Biochemist: The target is a bacterial enoyl-CoA hydratase, and the binder is a nanobody.

Target: MRIATRSLKYGFPIARTLGNCLSAATLARLVGLLGEATVIDMLYTSRLIEADEALRIGLVNEVVEDHEAVVARSDALARQIAGHAPLTLRVTKELLRRLRHRLPVVDDDDLIGMVYTSADFKEGMAAFLEKRKPNWQGR

Starting nanobody: QVQLVESGGGLVQAGGSLRLSCAASGFTFGSGNFYWYRQAPGKEREWVAAIIVFFDITEYADSVKGRFTISRDNAKNTVYLQMNSLKPEDTAVYYCYVYIYDGYWGQGTQVTVSA

Backbone model:
């Protein structure tokens, strides 16, 4: 369950910022949640998704005004859930956990290693320290 | 201003434990995608662990899997790295990194593991 404020701005601007990558396991979870097209859009454009779009695409379940409202709504939701059958909730949670673990195992060591040893990763680091835009070279 | 302040580094003997903290400010903590990186002298900075707070997803480099645990405390706007079964090869400066729209690094904290 995810609740956001109207000020939400969220994304994965890794290609714009550090030049790092996400693991295959993380990508698989994000694709399962948002769909491949949305994940590609977020990762390739580095754009941030705002609250109304986040609700529309299923990134969040609910949008509220501010942090105080998030806390209040979270507490109310927890009390509502606490009044329901505990075994049903535990079994549902465990079955969802097992389903996530049945995703294909993908060896990504070569690709993660390529990114984290790249000149571009070093450039992402250097650009931050020098307060400038990175100059990506694709290597 | 986004700020990340690492703490908890120090000298420890092999087999020991340390817990690093990364206190974050200047942004909505739940929107942060946090990483721990480390850099030994004369070596490249390498990824250690990540937490995508919004989705509660954690990932670990193979070299630390089973020994290190990344976690958070939303009330304290803090990400932790619990390091157990430390080895001399874990000796490095450990850096916290976060991105929201832009990326930000902490100043780092030294971890030294003696044989």
């Amino acid at each position: 369950m995810r609740i956001a404020t109207r000020s939400l701005k969220y994304g994965f601007p890794i290609a714009r910022t550090l030049g790092n990558c996400l693991s295959a396991a993380t990508l698989a979870r994000l694709v399962g949640l948002l769909g491949e097209a949305t994940v590609i859009d977020m990762l390739y454009t580095s754009r941030l998704i705002e609250a109304d779009e986040a609700l529309r695409i299923g990134l969040v379940n609910e949008v509220v005004e501010d942090h105080e409202a998030v806390v209040a709504r979270s507490d109310a939701l927890a009390r509502q859930i606490a009044g329901h059958a505990p075994l049903t909730l535990r079994v549902t949670k465990e079955l969802l956990r097992r389903l996530r673990h049945r995703l294909p195992v993908v060896d990504d060591d070569d690709l993660i290693g390529m990114v984290y040893t790249s000149a571009d990763f070093k450039e992402g680091m250097a650009a931050f320290l020098e307060k400038r835009k990175p100059n990506w070279q694709g290597r | 201003q986004v700020q990340l302040v690492e703490s908890g580094g120090g000298l420890v003997q092999a087999g020991g434990s340390l817990r690093l903290s990364c206190a974050a400010s200047g942004f909505t903590f739940g929107s942060g995608n946090f990483y721990w990186y480390r850099q030994a002298p004369g070596k490249e900075r390498e990824w250690v662990a990540a937490i995508i707070v919004f989705f509660d997803i954690t990932e670990y480099a193979d070299s630390v899997k089973g020994r290190f645990t990344i976690s958070r405390d939303n009330a304290k706007n803090t990400v932790y790295l619990q390091m157990n079964s430390l080895k001399p090869e874990d000796t490095a400066v450990y850096y916290c990194y976060v991105y929201i729209y832009d990326g930000y690094w902490g100043q780092g904290t030294q971890v030294t593991v003696s044989a």

How does it sit?

Structural biologist: These structures and binding effects may be plausible, but all are computed rather than measured. Numbering is sequential along each chain, not by an antibody scheme.

The binder's CDR2 sets F54 and F55 into a largely hydrophobic patch around target Y10, F12 and L59. In CDR1, N33 and Y35 hydrogen-bond to target Y10 and N20. CDR3 lies along target F12 to L18, with its D102 forming a salt bridge to R16. Framework residues Y37, R45, W47 and W105 cover target L18, Y116, F121, M125 and F128.

Biochemist: Call the best design so far the parent. What happens with I52L and F54Y in CDR2?

Structural biologist: The mutant scores far below the parent and cannot be placed reliably. Binder I52 rests on target F12, and F54 against R2, Y10, L59 and V60. Shifted branching or a hydroxyl near greasy side chains could spoil that fit, but the edits aren't separable.

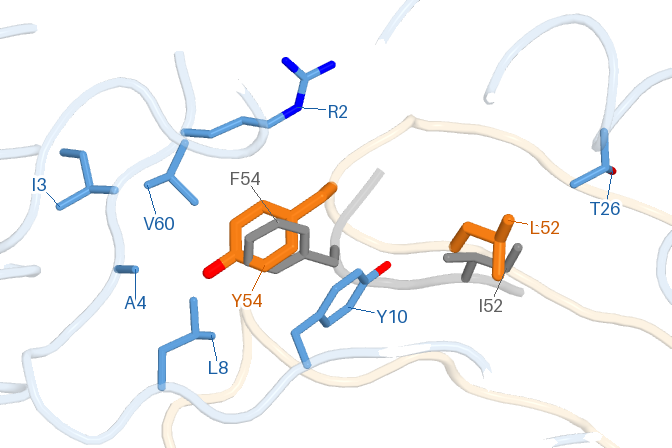
F54Y and I52L near target R2, Y10 and V60, with old side chains gray, new ones orange and target residues blue. The close-ups each come from a single predicted structure, whose polar contacts are dashed; the description keeps to bonds found in a majority of the models.

Biochemist: What about Y101L and D102T in CDR3?

Structural biologist: They are predicted to impair binding. Leucine keeps the tyrosine's contact with target L48 and reaches K9, but loses the backbone hydrogen bond to R16. Threonine cannot keep the salt bridge. Releasing target R16 is the likely cost.

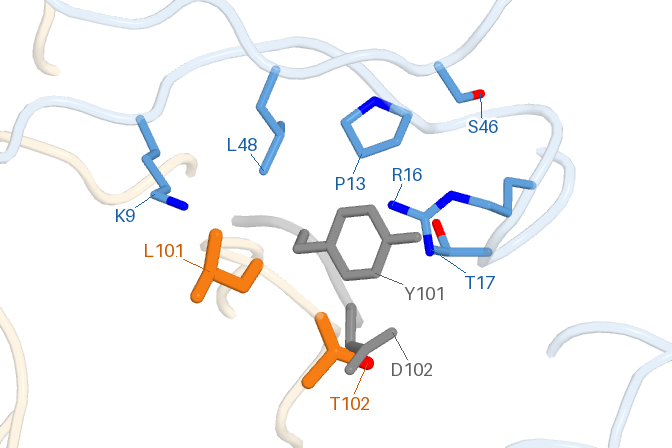
Y101L and D102T with target K9, R16 and L48.

Biochemist: And F54W with D102N?

Structural biologist: That mutant underperforms in silico. Tryptophan keeps the phenylalanine's contacts and adds target L8, but neutral asparagine only grazes R16 and T17. Binder N33 also loses its hydrogen bond to target Y10. The missing charge or the bulkier ring could be responsible.

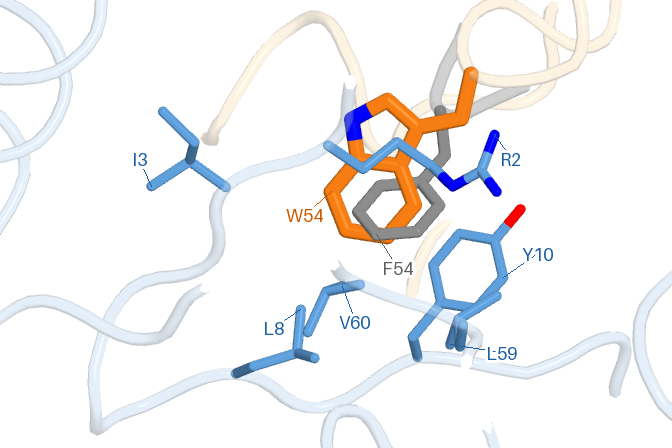
F54W among target R2, L8, Y10, L59 and V60.

Biochemist: How does Y99Q in CDR3 fare?

Structural biologist: It scores above the parent and replaces it. Tyrosine lies against target F12, P13 and I14. Glutamine gives up F12, keeps the others and hydrogen-bonds to T17 and N20. Its amide can both donate and accept, which seems to suit this partly polar spot.

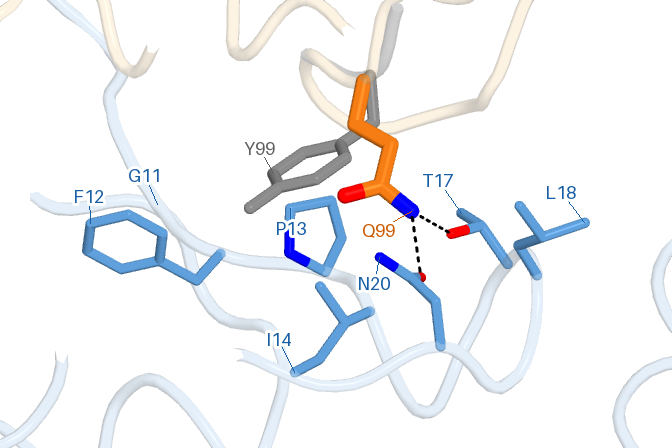
Y99Q beside target P13, I14, T17 and N20.

Biochemist: And nearby Y97I?

Structural biologist: The mutant scores level with the parent, which stays. In that parent, binder Y97 hydrogen-bonds to target T17 and leans on L18. Isoleucine just brushes L18 and M125, but binder Q99 picks up L18, perhaps compensating.

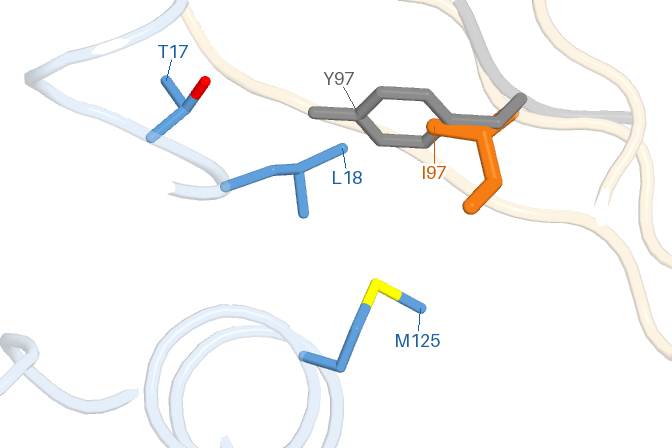
Y97I near target T17, L18 and M125.

Biochemist: What does Q99G do?

Structural biologist: It is expected to hurt. Glycine has no side chain to bond with target T17 and N20 or to cover I14, and binder Y35 loses N20 too. New contacts elsewhere apparently don't make up for this.

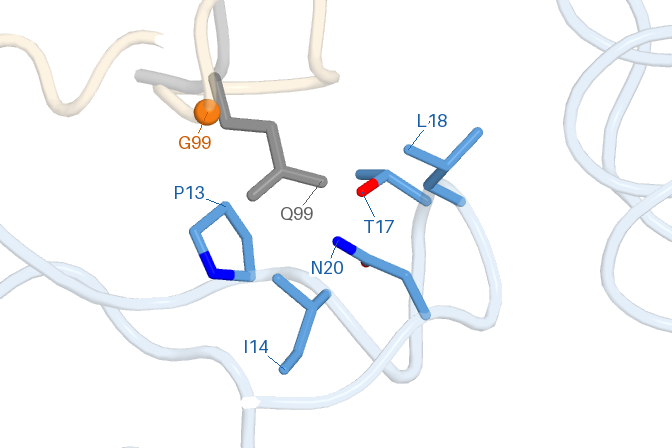
Q99G with target P13, I14, T17 and N20.

Biochemist: Take S31G in CDR1, together with D102T.

Structural biologist: The mutant is inferior by the score. Binder S31 only skims target L8, K9 and Y10, so glycine has little contact to lose. Threonine again forfeits the salt bridge to target R16, the likelier cause, although glycine might loosen the loop.

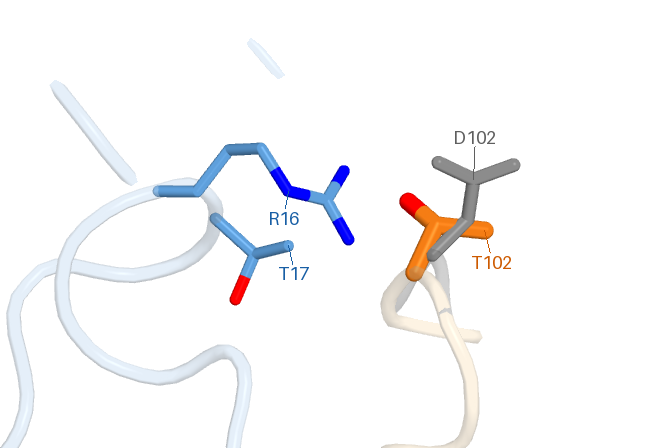
D102T beside target R16 and T17.

Biochemist: What about S31R with E59D in CDR2?

Structural biologist: This mutant outperforms the parent in silico, so both edits carry forward. The long arginine hydrogen-bonds to target T5 and S7 and lies against L8. Aspartate keeps glutamate's bonds to target S23 and T26, while binder F55 gains target L34 and I57 gains target L30. The shorter acid may draw CDR2 closer, but neither edit is isolated.

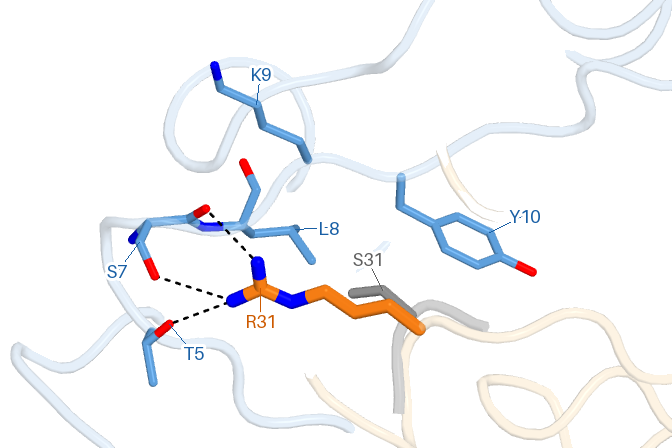
S31R with target T5, S7 and L8.

Biochemist: And G30L in CDR1?

Structural biologist: No real change is predicted, and the parent stays. Neither glycine nor leucine makes lasting contact with the target, so the added hydrophobic surface has no partner.

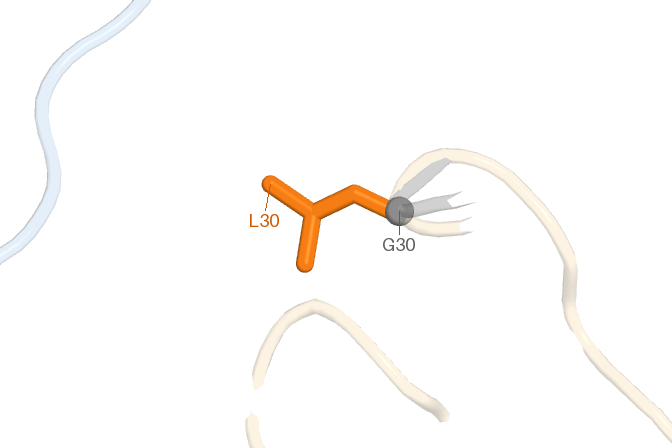
G30L, with no target residue close enough to be drawn.

Biochemist: How about F55Y with D102G?

Structural biologist: They are predicted to impair binding severely, and the docking becomes uncertain. Binder F55 nestles among target Y10, F12, L30, L33, L34 and L59, where a hydroxyl may be costly to bury. Glycine also removes the charge that pairs with target R16, so both could contribute.

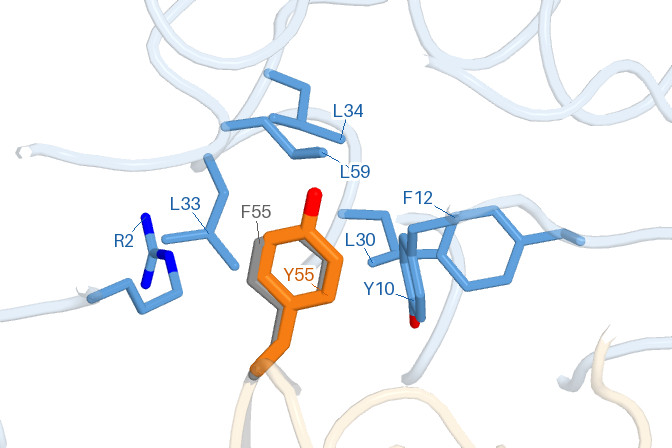
F55Y laid onto the parent's pose, among target F12, L30, L33, L34 and L59.

Biochemist: And D59S with Y101H?

Structural biologist: The mutant is far inferior by the score. Serine keeps the hydrogen bond to target T26 but loses S23. Histidine retains target L48 and the backbone bond to R16, though not the tyrosine's packing against that arginine. Binder R31, Y35 and F55 also shed contacts, suggesting a wider loosening.

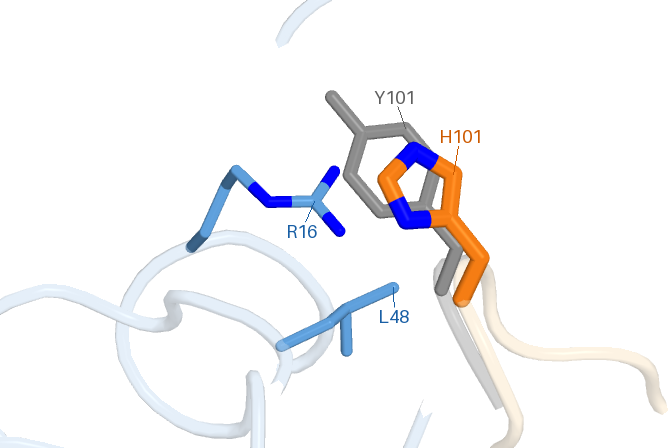
Y101H near target R16 and L48.

Biochemist: What if Q99Y restores the original tyrosine?

Structural biologist: It scores far below the parent, with no dependable placement. Losing the amide's bonds to target T17 and N20 probably matters. Yet the starting design docks with this tyrosine, so the contacts don't explain the size of the drop.

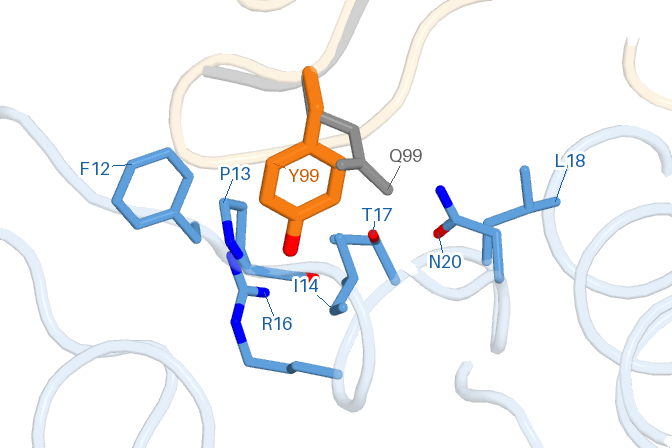
Q99Y laid onto the parent's pose, near target P13, I14, T17 and N20.

Biochemist: What of N33L in CDR1 with D59V?

Structural biologist: Those edits are expected to hurt badly, and the binder's position is unresolved. Binder N33 hydrogen-bonds to target Y10 and the G11 backbone, and D59 to target S23 and T26. Hydrocarbon side chains cannot make these bonds and may leave the polar partners unsatisfied.

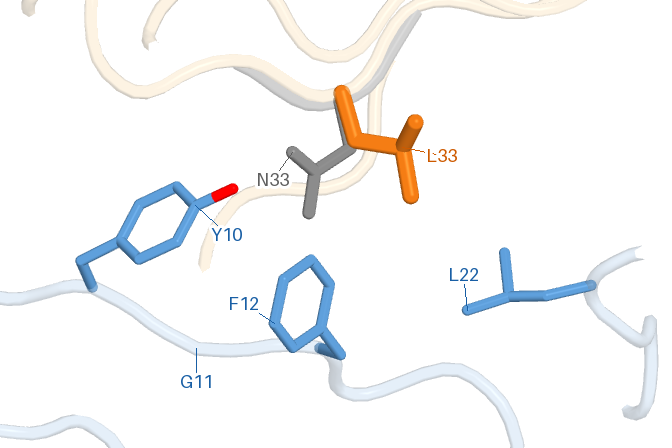
N33L laid onto the parent's pose, beside target Y10, G11 and F12.

Biochemist: And R31S with Y101Q?

Structural biologist: The mutant is superior by the score and becomes the parent. Serine gives up the arginine's bonds to target T5 and S7, so these look dispensable. Glutamine keeps target L48 and the backbone bond to R16 but no longer lies against that arginine. The contacts don't explain the gain. Histidine makes the same ones at 101, which points toward D59S in that earlier drop without proving it.

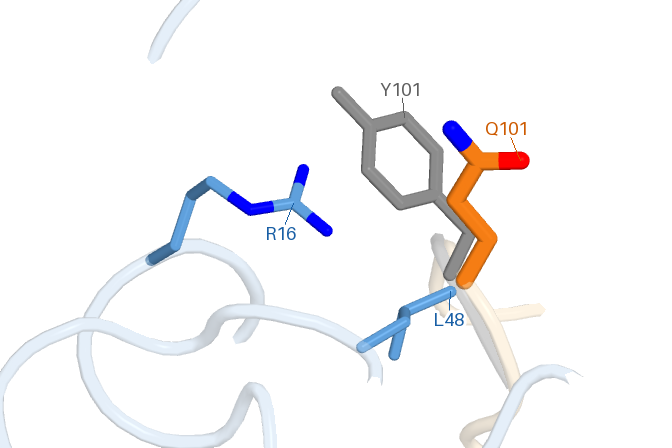
Y101Q near target R16 and L48.

Biochemist: What does F54E do in CDR2?

Structural biologist: It underperforms in silico. Glutamate keeps only target Y10, losing R2, L59 and V60, and forms no salt bridge with R2. Binder F55 also slips off target F12. The patch seems to favor a nonpolar ring over a charge.

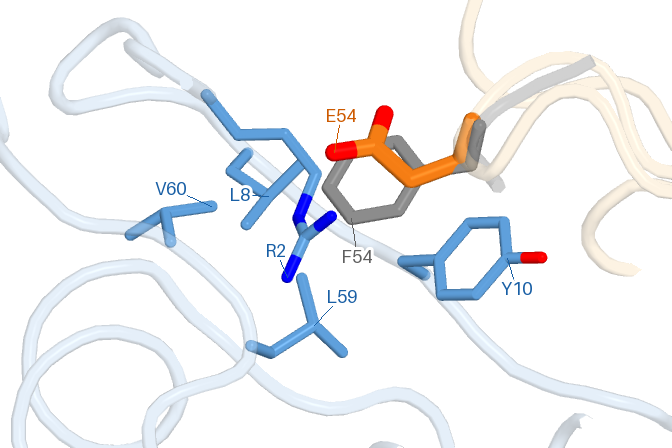
F54E with target R2, Y10, L59 and V60.

Biochemist: How about I57L in CDR2 with Y104A in CDR3?

Structural biologist: That mutant scores below the parent. Leucine meets target R29 and L30 just as isoleucine does, and alanine settles against target F128, which tyrosine only brushes. The contacts offer no explanation.

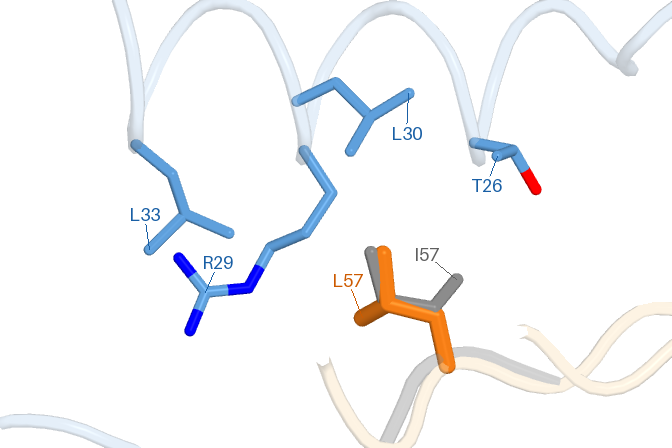
I57L beside target R29 and L30.

Biochemist: And I57K with D59Y?

Structural biologist: The mutant underperforms heavily in silico, with no trustworthy binding geometry. Lysine would bring positive charge beside target R29, and tyrosine could crowd the spot where aspartate bonds to target S23 and T26. Either might unseat CDR2.

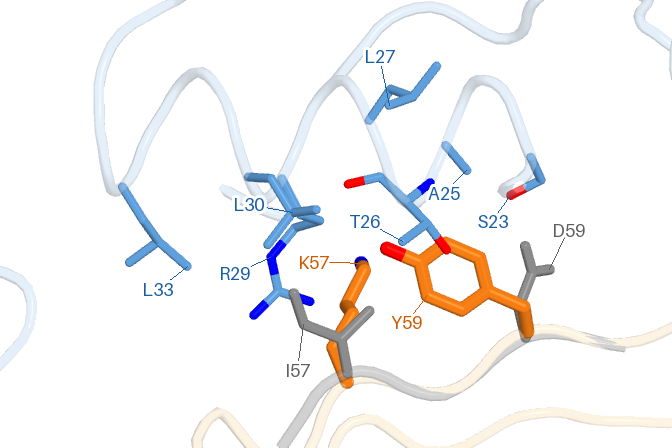
D59Y and I57K laid onto the parent's pose, near target S23, T26, R29 and L30.

Biochemist: What about I57L with Q99L?

Structural biologist: The pair is predicted to impair binding. Binder L57 again keeps target R29 and L30. Binder L99 touches target P13, I14 and T17 but cannot hydrogen-bond to T17 or N20. That fits the other results at 99, though I57L may share the cost.

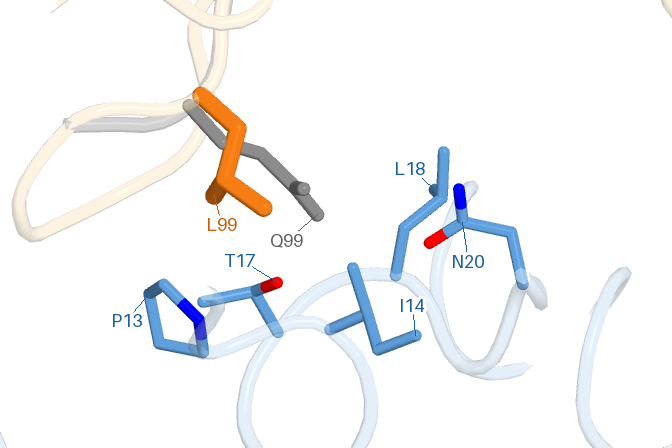
Q99L beside target P13, I14, T17 and N20.

Biochemist: Which design comes out best overall?

Structural biologist: The one carrying E59D, Y99Q and Y101Q, with position 31 back to serine. It scores far above the start, and its predicted interface is confident.

Final nanobody: QVQLVESGGGLVQAGGSLRLSCAASGFTFGSGNFYWYRQAPGKEREWVAAIIVFFDITDYADSVKGRFTISRDNAKNTVYLQMNSLKPEDTAVYYCYVQIQDGYWGQGTQVTVSA

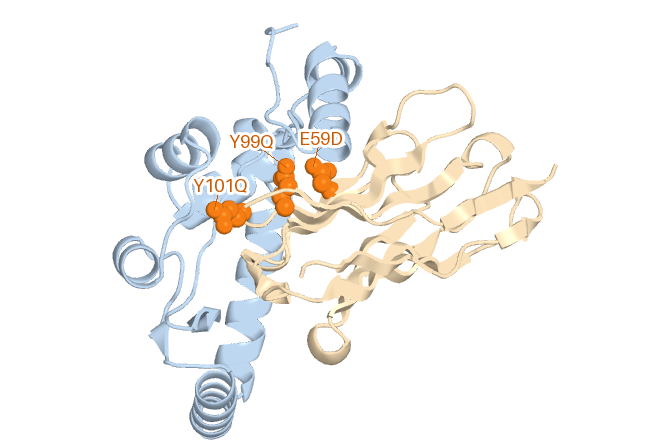
The whole final complex, with the target pale blue, the binder pale orange and side chains that differ from the start as orange spheres.

Biochemist: So what does this target want from a binder?

Structural biologist: The predictions favor hydrophobic CDR2 side chains flanked by well-placed polar groups. Binder F54 and F55 fill the patch around target Y10, F12 and L59, supported by I52 and I57. Binder Q99 has the clearest evidence, covering target P13 and I14 while bonding to T17 and N20. The favored design also has N33 bonding to target Y10 and G11, D59 to S23 and T26, an acid at 102 for target R16, and Q101 against target L48. Binder Y35 and the framework contacts are never edited, so their importance is untested. Binder positions 30 and 97 tolerate the edits tried, and 31 needs no long side chain.

The predictions argue against a charge at binder position 54, and against tyrosine or glycine at 99. From paired edits, and so less certainly, they disfavor hydroxyls on the CDR2 rings, leucine at 57 or 99, a positive charge at 57, hydrophobic replacements at 33 or 59, and losing the acid at 102.